# Mutating a nanobody against Shewanella cellulose synthase

The surface this nanobody covers combines helices, strands and the loops beside them, mixing leucines and a tyrosine with polar side chains and exposed backbone. It belongs to a Shewanella cellulose synthase, possibly just one domain of it.

Target sequence: MNNGSQPMRYLEQQHCSKQWRLVIDSLSSVLATLEPAQKQLLMQRTGEEMARSLRLDVQPSLAALNKFLNDFWYELDWGYVDIGLKQDKLYLEHYHTPVPYGRCDSHAYVALSLLLEGFYSAVLEQQGGDATAKVMFMQSGNPMIFEYKNQEQA

Starting nanobody: QVQLVESGGGLVQAGGSLRLSCGASGTSISDIGMGWYRQASGKQRELVASIIFEDFTFYADSVKGRFTISRDNAKNTVYLQMNSLKPEDTAVYYCKATLRRSGITYNYWGQGTQVTVSS

Every verdict on binding here comes from assessing computed structures, with nothing measured. Numbering runs sequentially along each chain rather than following an antibody scheme. Mutations are always in the nanobody, and each design is built on and compared with the baseline, the best design so far.

## F53→Y and F58→V

In CDR2, F53 packs against target Q59, S61, L62, L65, L124 and Q127, while F58 lies on target A133, Y148, K149 and N150. With tyrosine and valine in their places, the design ranks lower and is set aside.

Y53 hydrogen-bonds to target Q127 but leaves L124, and V58 keeps only target Y148 and N150. Nanobody K96 gains a salt bridge to target D130, while E54 and Y59 lose backbone hydrogen bonds. The hydroxyl may suit the leucine-rich patch poorly, though either mutation could be responsible.

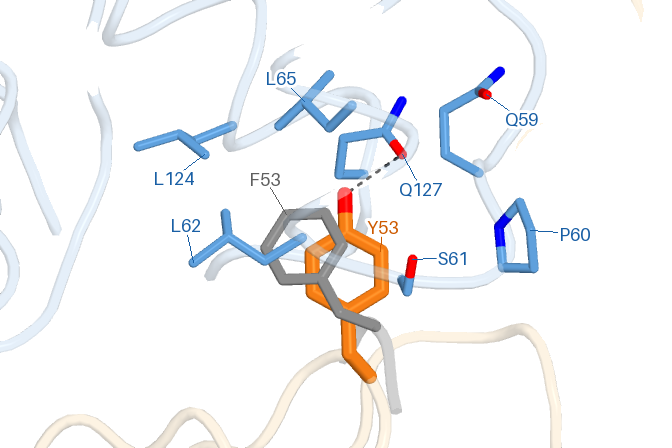
F53→Y beside target Q59, L62, L65, L124 and Q127, with the old side chain gray, the new one orange and the target's residues blue. Dashes in these pictures mark polar contacts in a single prediction; the text goes by what most predictions agree on, which may be fewer bonds.

## S30→D and F58→M

S30, in CDR1, has no steady target contact, and F58 rests on the patch around target Y148. The predicted effect of the pair is positive, and this design becomes the baseline.

D30 only grazes target P60, and M58 packs on target Y148 and N150. Flexible methionine may settle well there, but it reaches the same residues as valine did, so the contacts do not explain the gain.

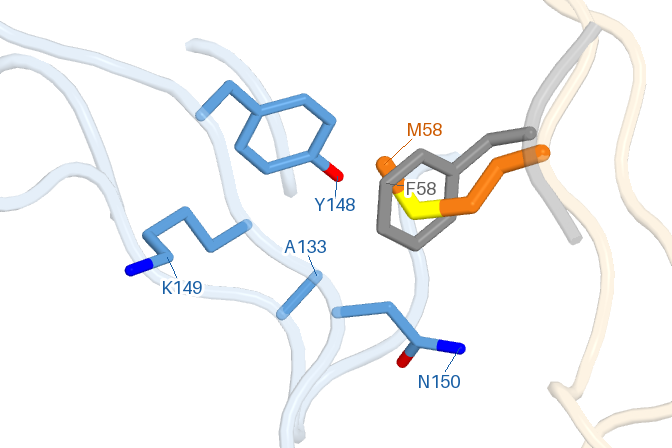
F58→M with target A133, Y148, K149 and N150.

## S102→L and T105→D

Both positions are in CDR3, where S102 brushes target D57 and T105 brushes target Q126. Together, the mutations are expected to reduce affinity, so neither is kept.

L102 makes only glancing contact with target R55 and D57, and D105 has no steady partner. Leucine may gain little on such a charged edge, although its effect cannot be separated from the aspartate's.

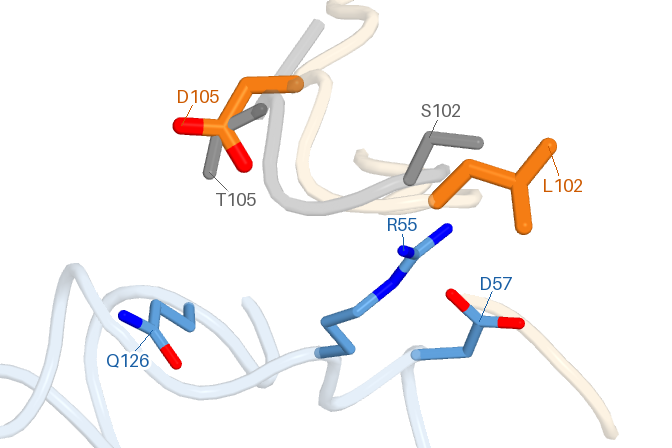
S102→L and T105→D with target R55, D57 and Q126.

## G33→D and F56→E

G33, in CDR1, sits lightly against target V58, Q127 and G128. F56, in CDR2, packs on target L85, L90 and Y148. By the model, the double mutant is far less likely to bind, and the baseline stays.

No reliable bound arrangement emerges. Glutamate would bring charge into a hydrophobic patch, and aspartate may crowd the space glycine leaves. Either could be enough.

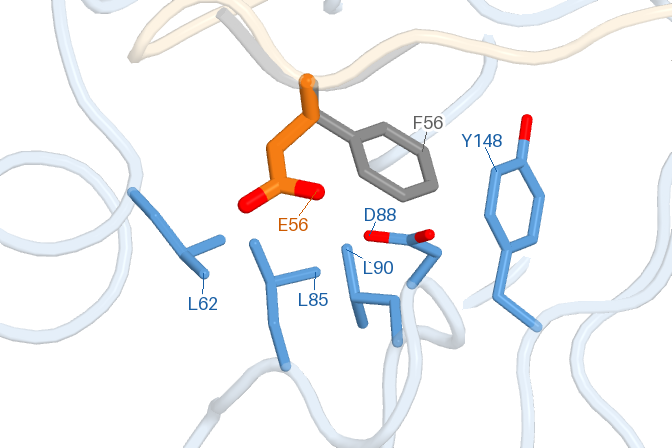
F56→E, laid onto the earlier design's pose, with target L62, L85, D88, L90 and Y148.

## E54→G

E54, in CDR2, forms a hydrogen bond from its backbone to that of target P60. Replacing it with glycine is expected to enhance affinity, and the mutation joins the baseline.

G54 makes only faint contact with target P60, so the contacts offer no explanation. Glycine may let the loop turn more easily, or it may help to shed a charge that had no evident partner.

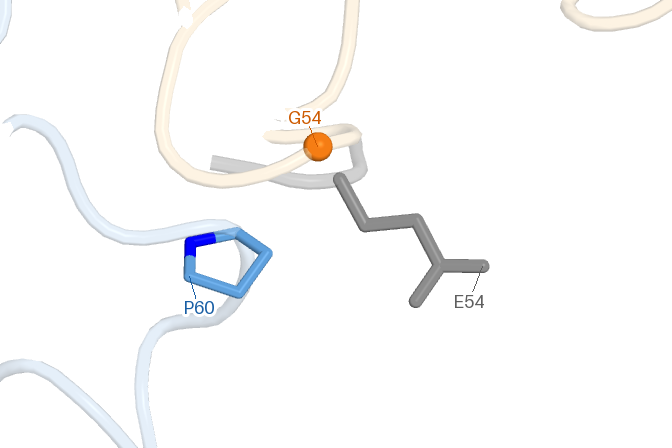
E54→G beside target P60.

## D31→S and F53→Y

D31, in CDR1, skims target V58, while F53 packs on target S61, L62, L65, L124 and Q127. This design ranks much lower and is dropped.

S31 still skims target V58, and Y53 again hydrogen-bonds to target Q127 while leaving L124. Nanobody S102 gains a backbone hydrogen bond to target D57, but R100 loses its bond to target L54 and its packing on L56. Two setbacks involving tyrosine cast suspicion on its hydroxyl, though neither isolates it.

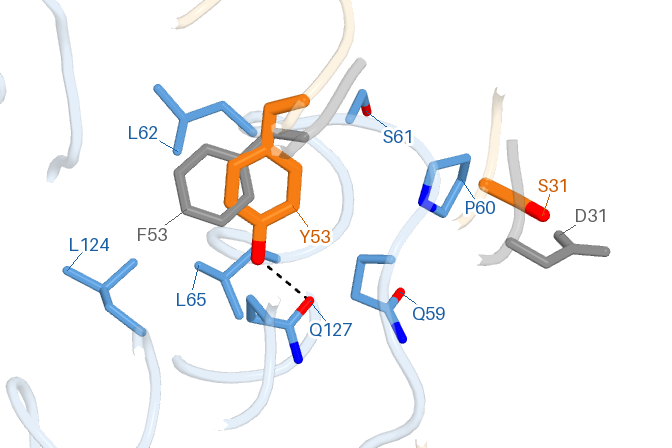
F53→Y and D31→S, shown with target residues including Q59, L62, L65, L124 and Q127.

## R100→Y

R100, in CDR3, hydrogen-bonds to the backbone of target L54 and L56 and to Q126, and packs on target L56, D57 and Q126. The predicted effect of tyrosine is strongly negative, so arginine stays.

The model cannot place this variant with confidence. A rigid, neutral ring probably cannot reproduce the way a long, positive side chain reaches backbone carbonyl oxygens.

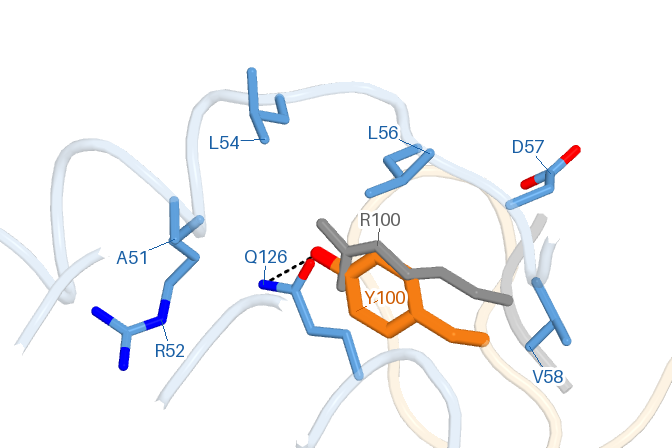
R100→Y with target L54, L56, D57, V58 and Q126.

## M58→D and T98→K

M58 packs on target Y148 and N150, and T98, in CDR3, lies against target G128. With both made charged, the design ranks far below the baseline and is discarded.

There is no dependable pose to inspect. Aspartate would give up methionine's nonpolar packing, and lysine may be too long for a spot so close to the target backbone. The two explanations cannot be told apart here.

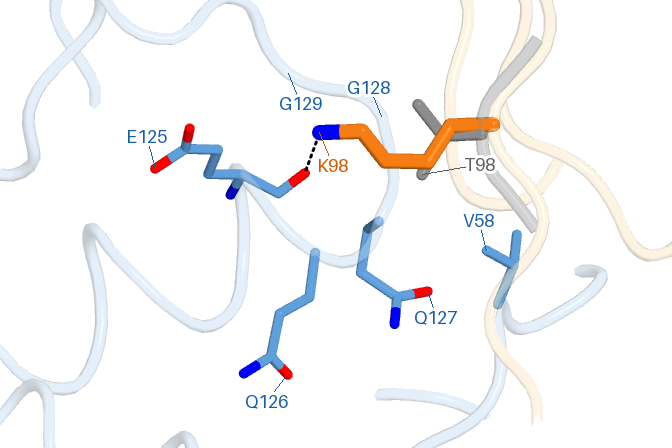
T98→K with target V58, E125, Q126, Q127, G128 and G129.

## M58→K and R100→K

Lysine replaces both M58, which rests on target Y148 and N150, and R100, which bonds to target L54, L56 and Q126. The pair is expected to reduce affinity sharply and is not carried forward.

K58 retains only target Y148. K100 keeps its bonds to target L54 and Q126 but loses L56 and D57. Nanobody G54 gains a backbone bond to target P60, while D61 loses contact with target E152. Both mutated sites lose partners, so either may contribute.

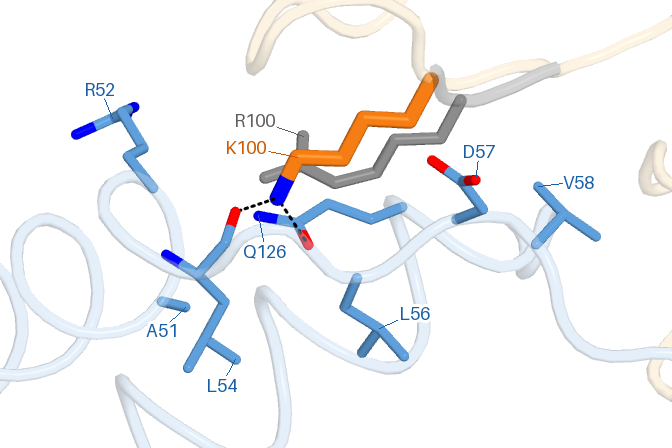
R100→K with target L54, L56, D57, V58 and Q126.

## R100→L

Here R100, with its hydrogen bonds to target L54, L56 and Q126, alone becomes leucine. The model makes this design much less likely to bind, leaving the baseline unchanged.

As with tyrosine, no convincing complex forms. Leucine's side chain cannot donate hydrogen bonds, which suggests that nonpolar packing is not enough here. The two target leucines take part through their polar backbone.

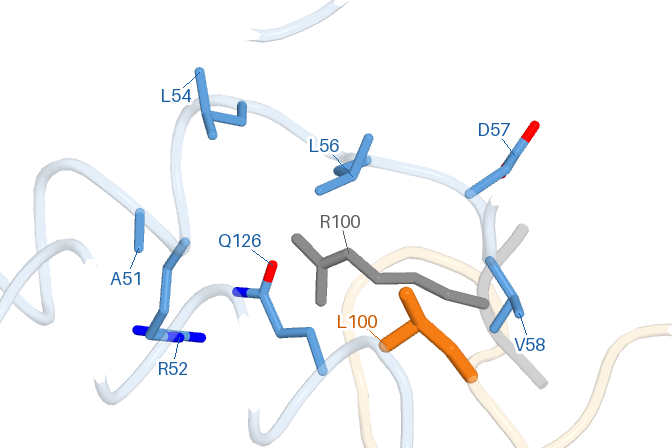
R100→L with target L54, L56, D57, V58 and Q126.

## F53→H

Histidine replaces F53, the ring packed on target S61, L62, L65, L124 and Q127. The predicted effect is negative, and the mutation is left behind.

H53 keeps most of those neighbors, leaves target L124 and hydrogen-bonds to the backbone of target Q59. Nanobody M58 also picks up target A133. This single change supports the tyrosine hint: a new hydrogen bond apparently does not repay putting polar atoms among leucines.

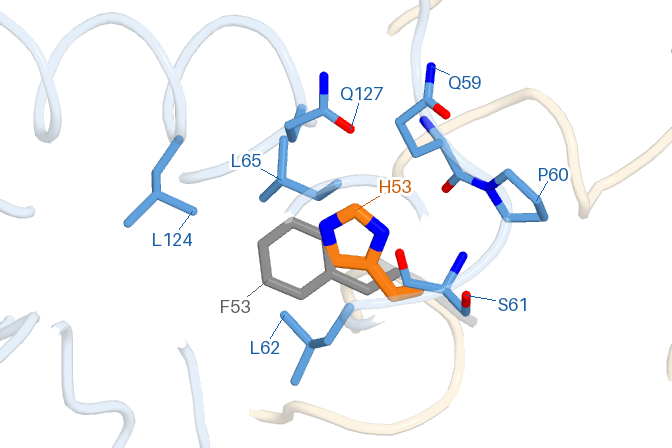
F53→H with target Q59, S61, L62, L65, L124 and Q127.

## I52→Q and M58→I

In CDR2, I52 packs on target G128, and M58 on target Y148 and N150. Ranking far lower, the double mutant does not replace the baseline.

Its position on the target is uncertain. Glutamine may disturb a close nonpolar fit. Isoleucine, like the earlier valine, branches next to the backbone and may fit less easily than methionine, but neither is tested alone.

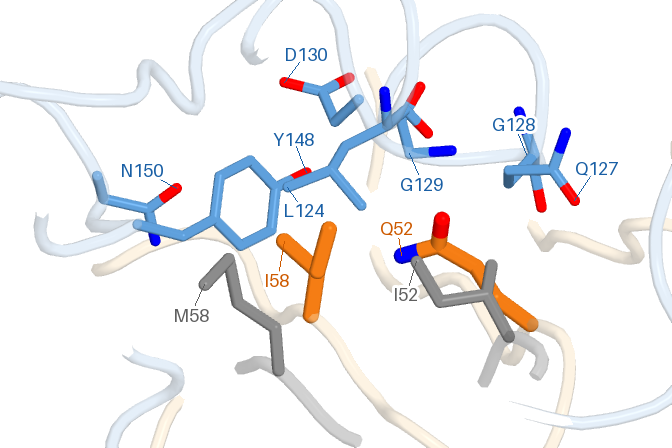
I52→Q and M58→I with target Q127, G128, D130, Y148 and N150.

## I32→Q and F56→K

I32, in CDR1, only just reaches target V58, whereas F56 packs on target L85, L90 and Y148. A large loss of affinity is predicted, and both original residues stay.

Again the model finds no trustworthy pose. Charges of both signs at nanobody position 56 now accompany steep losses, suggesting a need for hydrophobic bulk, although each comes with a second mutation.

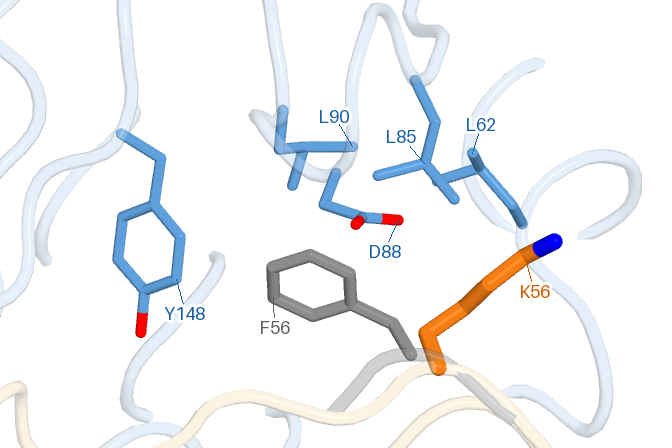
F56→K with target L62, L85, D88, L90 and Y148.

## F53→L and S102→R

F53 sits against target S61, L62, L65, L124 and Q127, and S102 grazes target R55 and D57. This design ranks higher and becomes the baseline.

L53 packs on target Q59, S61, L62, L65 and Q127 and forms a backbone hydrogen bond with target L62. Nanobody G54 bonds to target P60, though D61 and R100 lose some packing. R102 merely brushes target D57.

A smaller nonpolar side chain may let the backbones meet, though arginine's charge could also help. Leucine leaves target L124 just as tyrosine and histidine do, so their polarity seems the likelier problem.

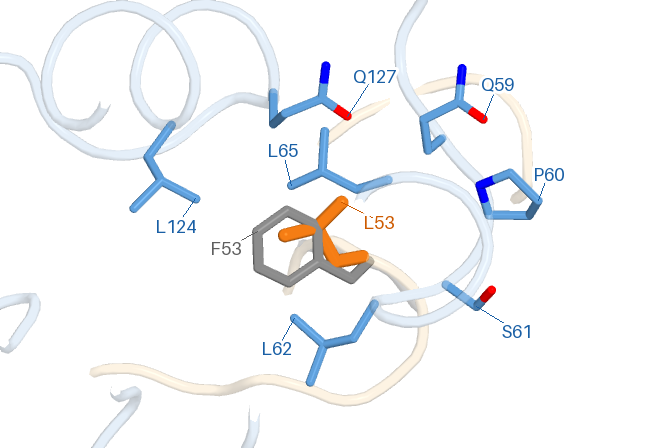
F53→L with target Q59, P60, S61, L62, L65, L124 and Q127.

## R100→K and G103→L

R100 bonds to the backbone of target L54 and L56 and packs on target D57 and Q126. Nearby in CDR3, G103 lightly touches target L54 and R55. Predicted affinity is about unchanged, and the baseline is retained.

K100 preserves both backbone bonds and adds one to target Q126. L103 packs on target S53, while nanobody R102 comes near the like charge of target R55. Lysine can apparently stand in for arginine in this setting, which points toward M58→K in the earlier double-lysine loss without proving it.

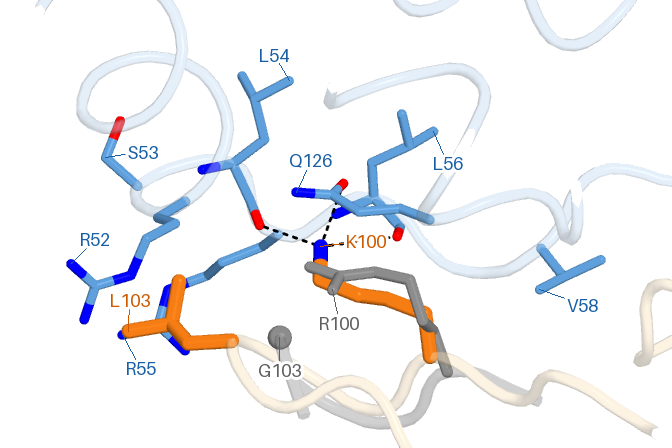
R100→K and G103→L with target S53, L54, R55, L56 and Q126.

## The resulting nanobody

The best design carries S30→D, F53→L, E54→G, F58→M and S102→R. It ranks far higher than the start, and its interface is predicted with confidence.

Final sequence: QVQLVESGGGLVQAGGSLRLSCGASGTSIDDIGMGWYRQASGKQRELVASIILGDFTMYADSVKGRFTISRDNAKNTVYLQMNSLKPEDTAVYYCKATLRRRGITYNYWGQGTQVTVSS

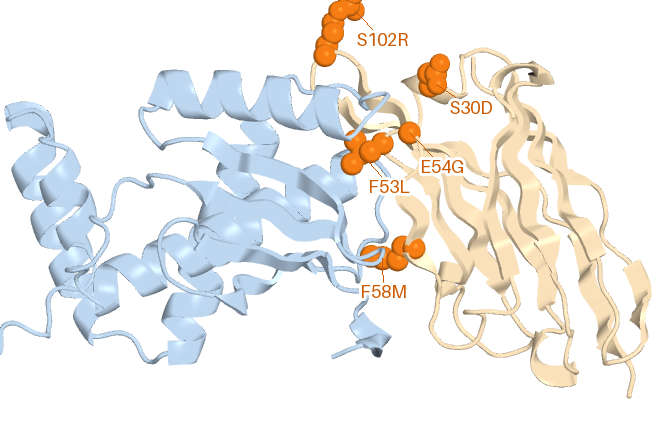
The whole final complex, with the target pale blue, the nanobody pale orange and side chains that differ from the start as orange spheres.

## What this target wants from a binder

The predictions favor a largely nonpolar CDR2: leucine at 53 against target L62 and L65, phenylalanine at 56 against target L85, L90 and Y148, and methionine at 58 against target Y148 and N150. Glycine is preferred to glutamate at 54, beside target P60. In CDR3, they favor a long, positive hydrogen-bond donor at 100, arginine or possibly lysine, reaching the backbone of target L54 and L56.

Nanobody I52 and T98 fit against target G128 and are best left as they are, on present evidence. Framework Y37 and L47 contact target D130, and Y59 bonds to target N150, though none of these three is varied.

The clearest things to avoid are tyrosine or leucine at nanobody position 100 and histidine at 53. On the weaker evidence of paired mutations, the predictions also disfavor tyrosine at 53, charge at 33, 56, 58 or 98, and valine or isoleucine at 58.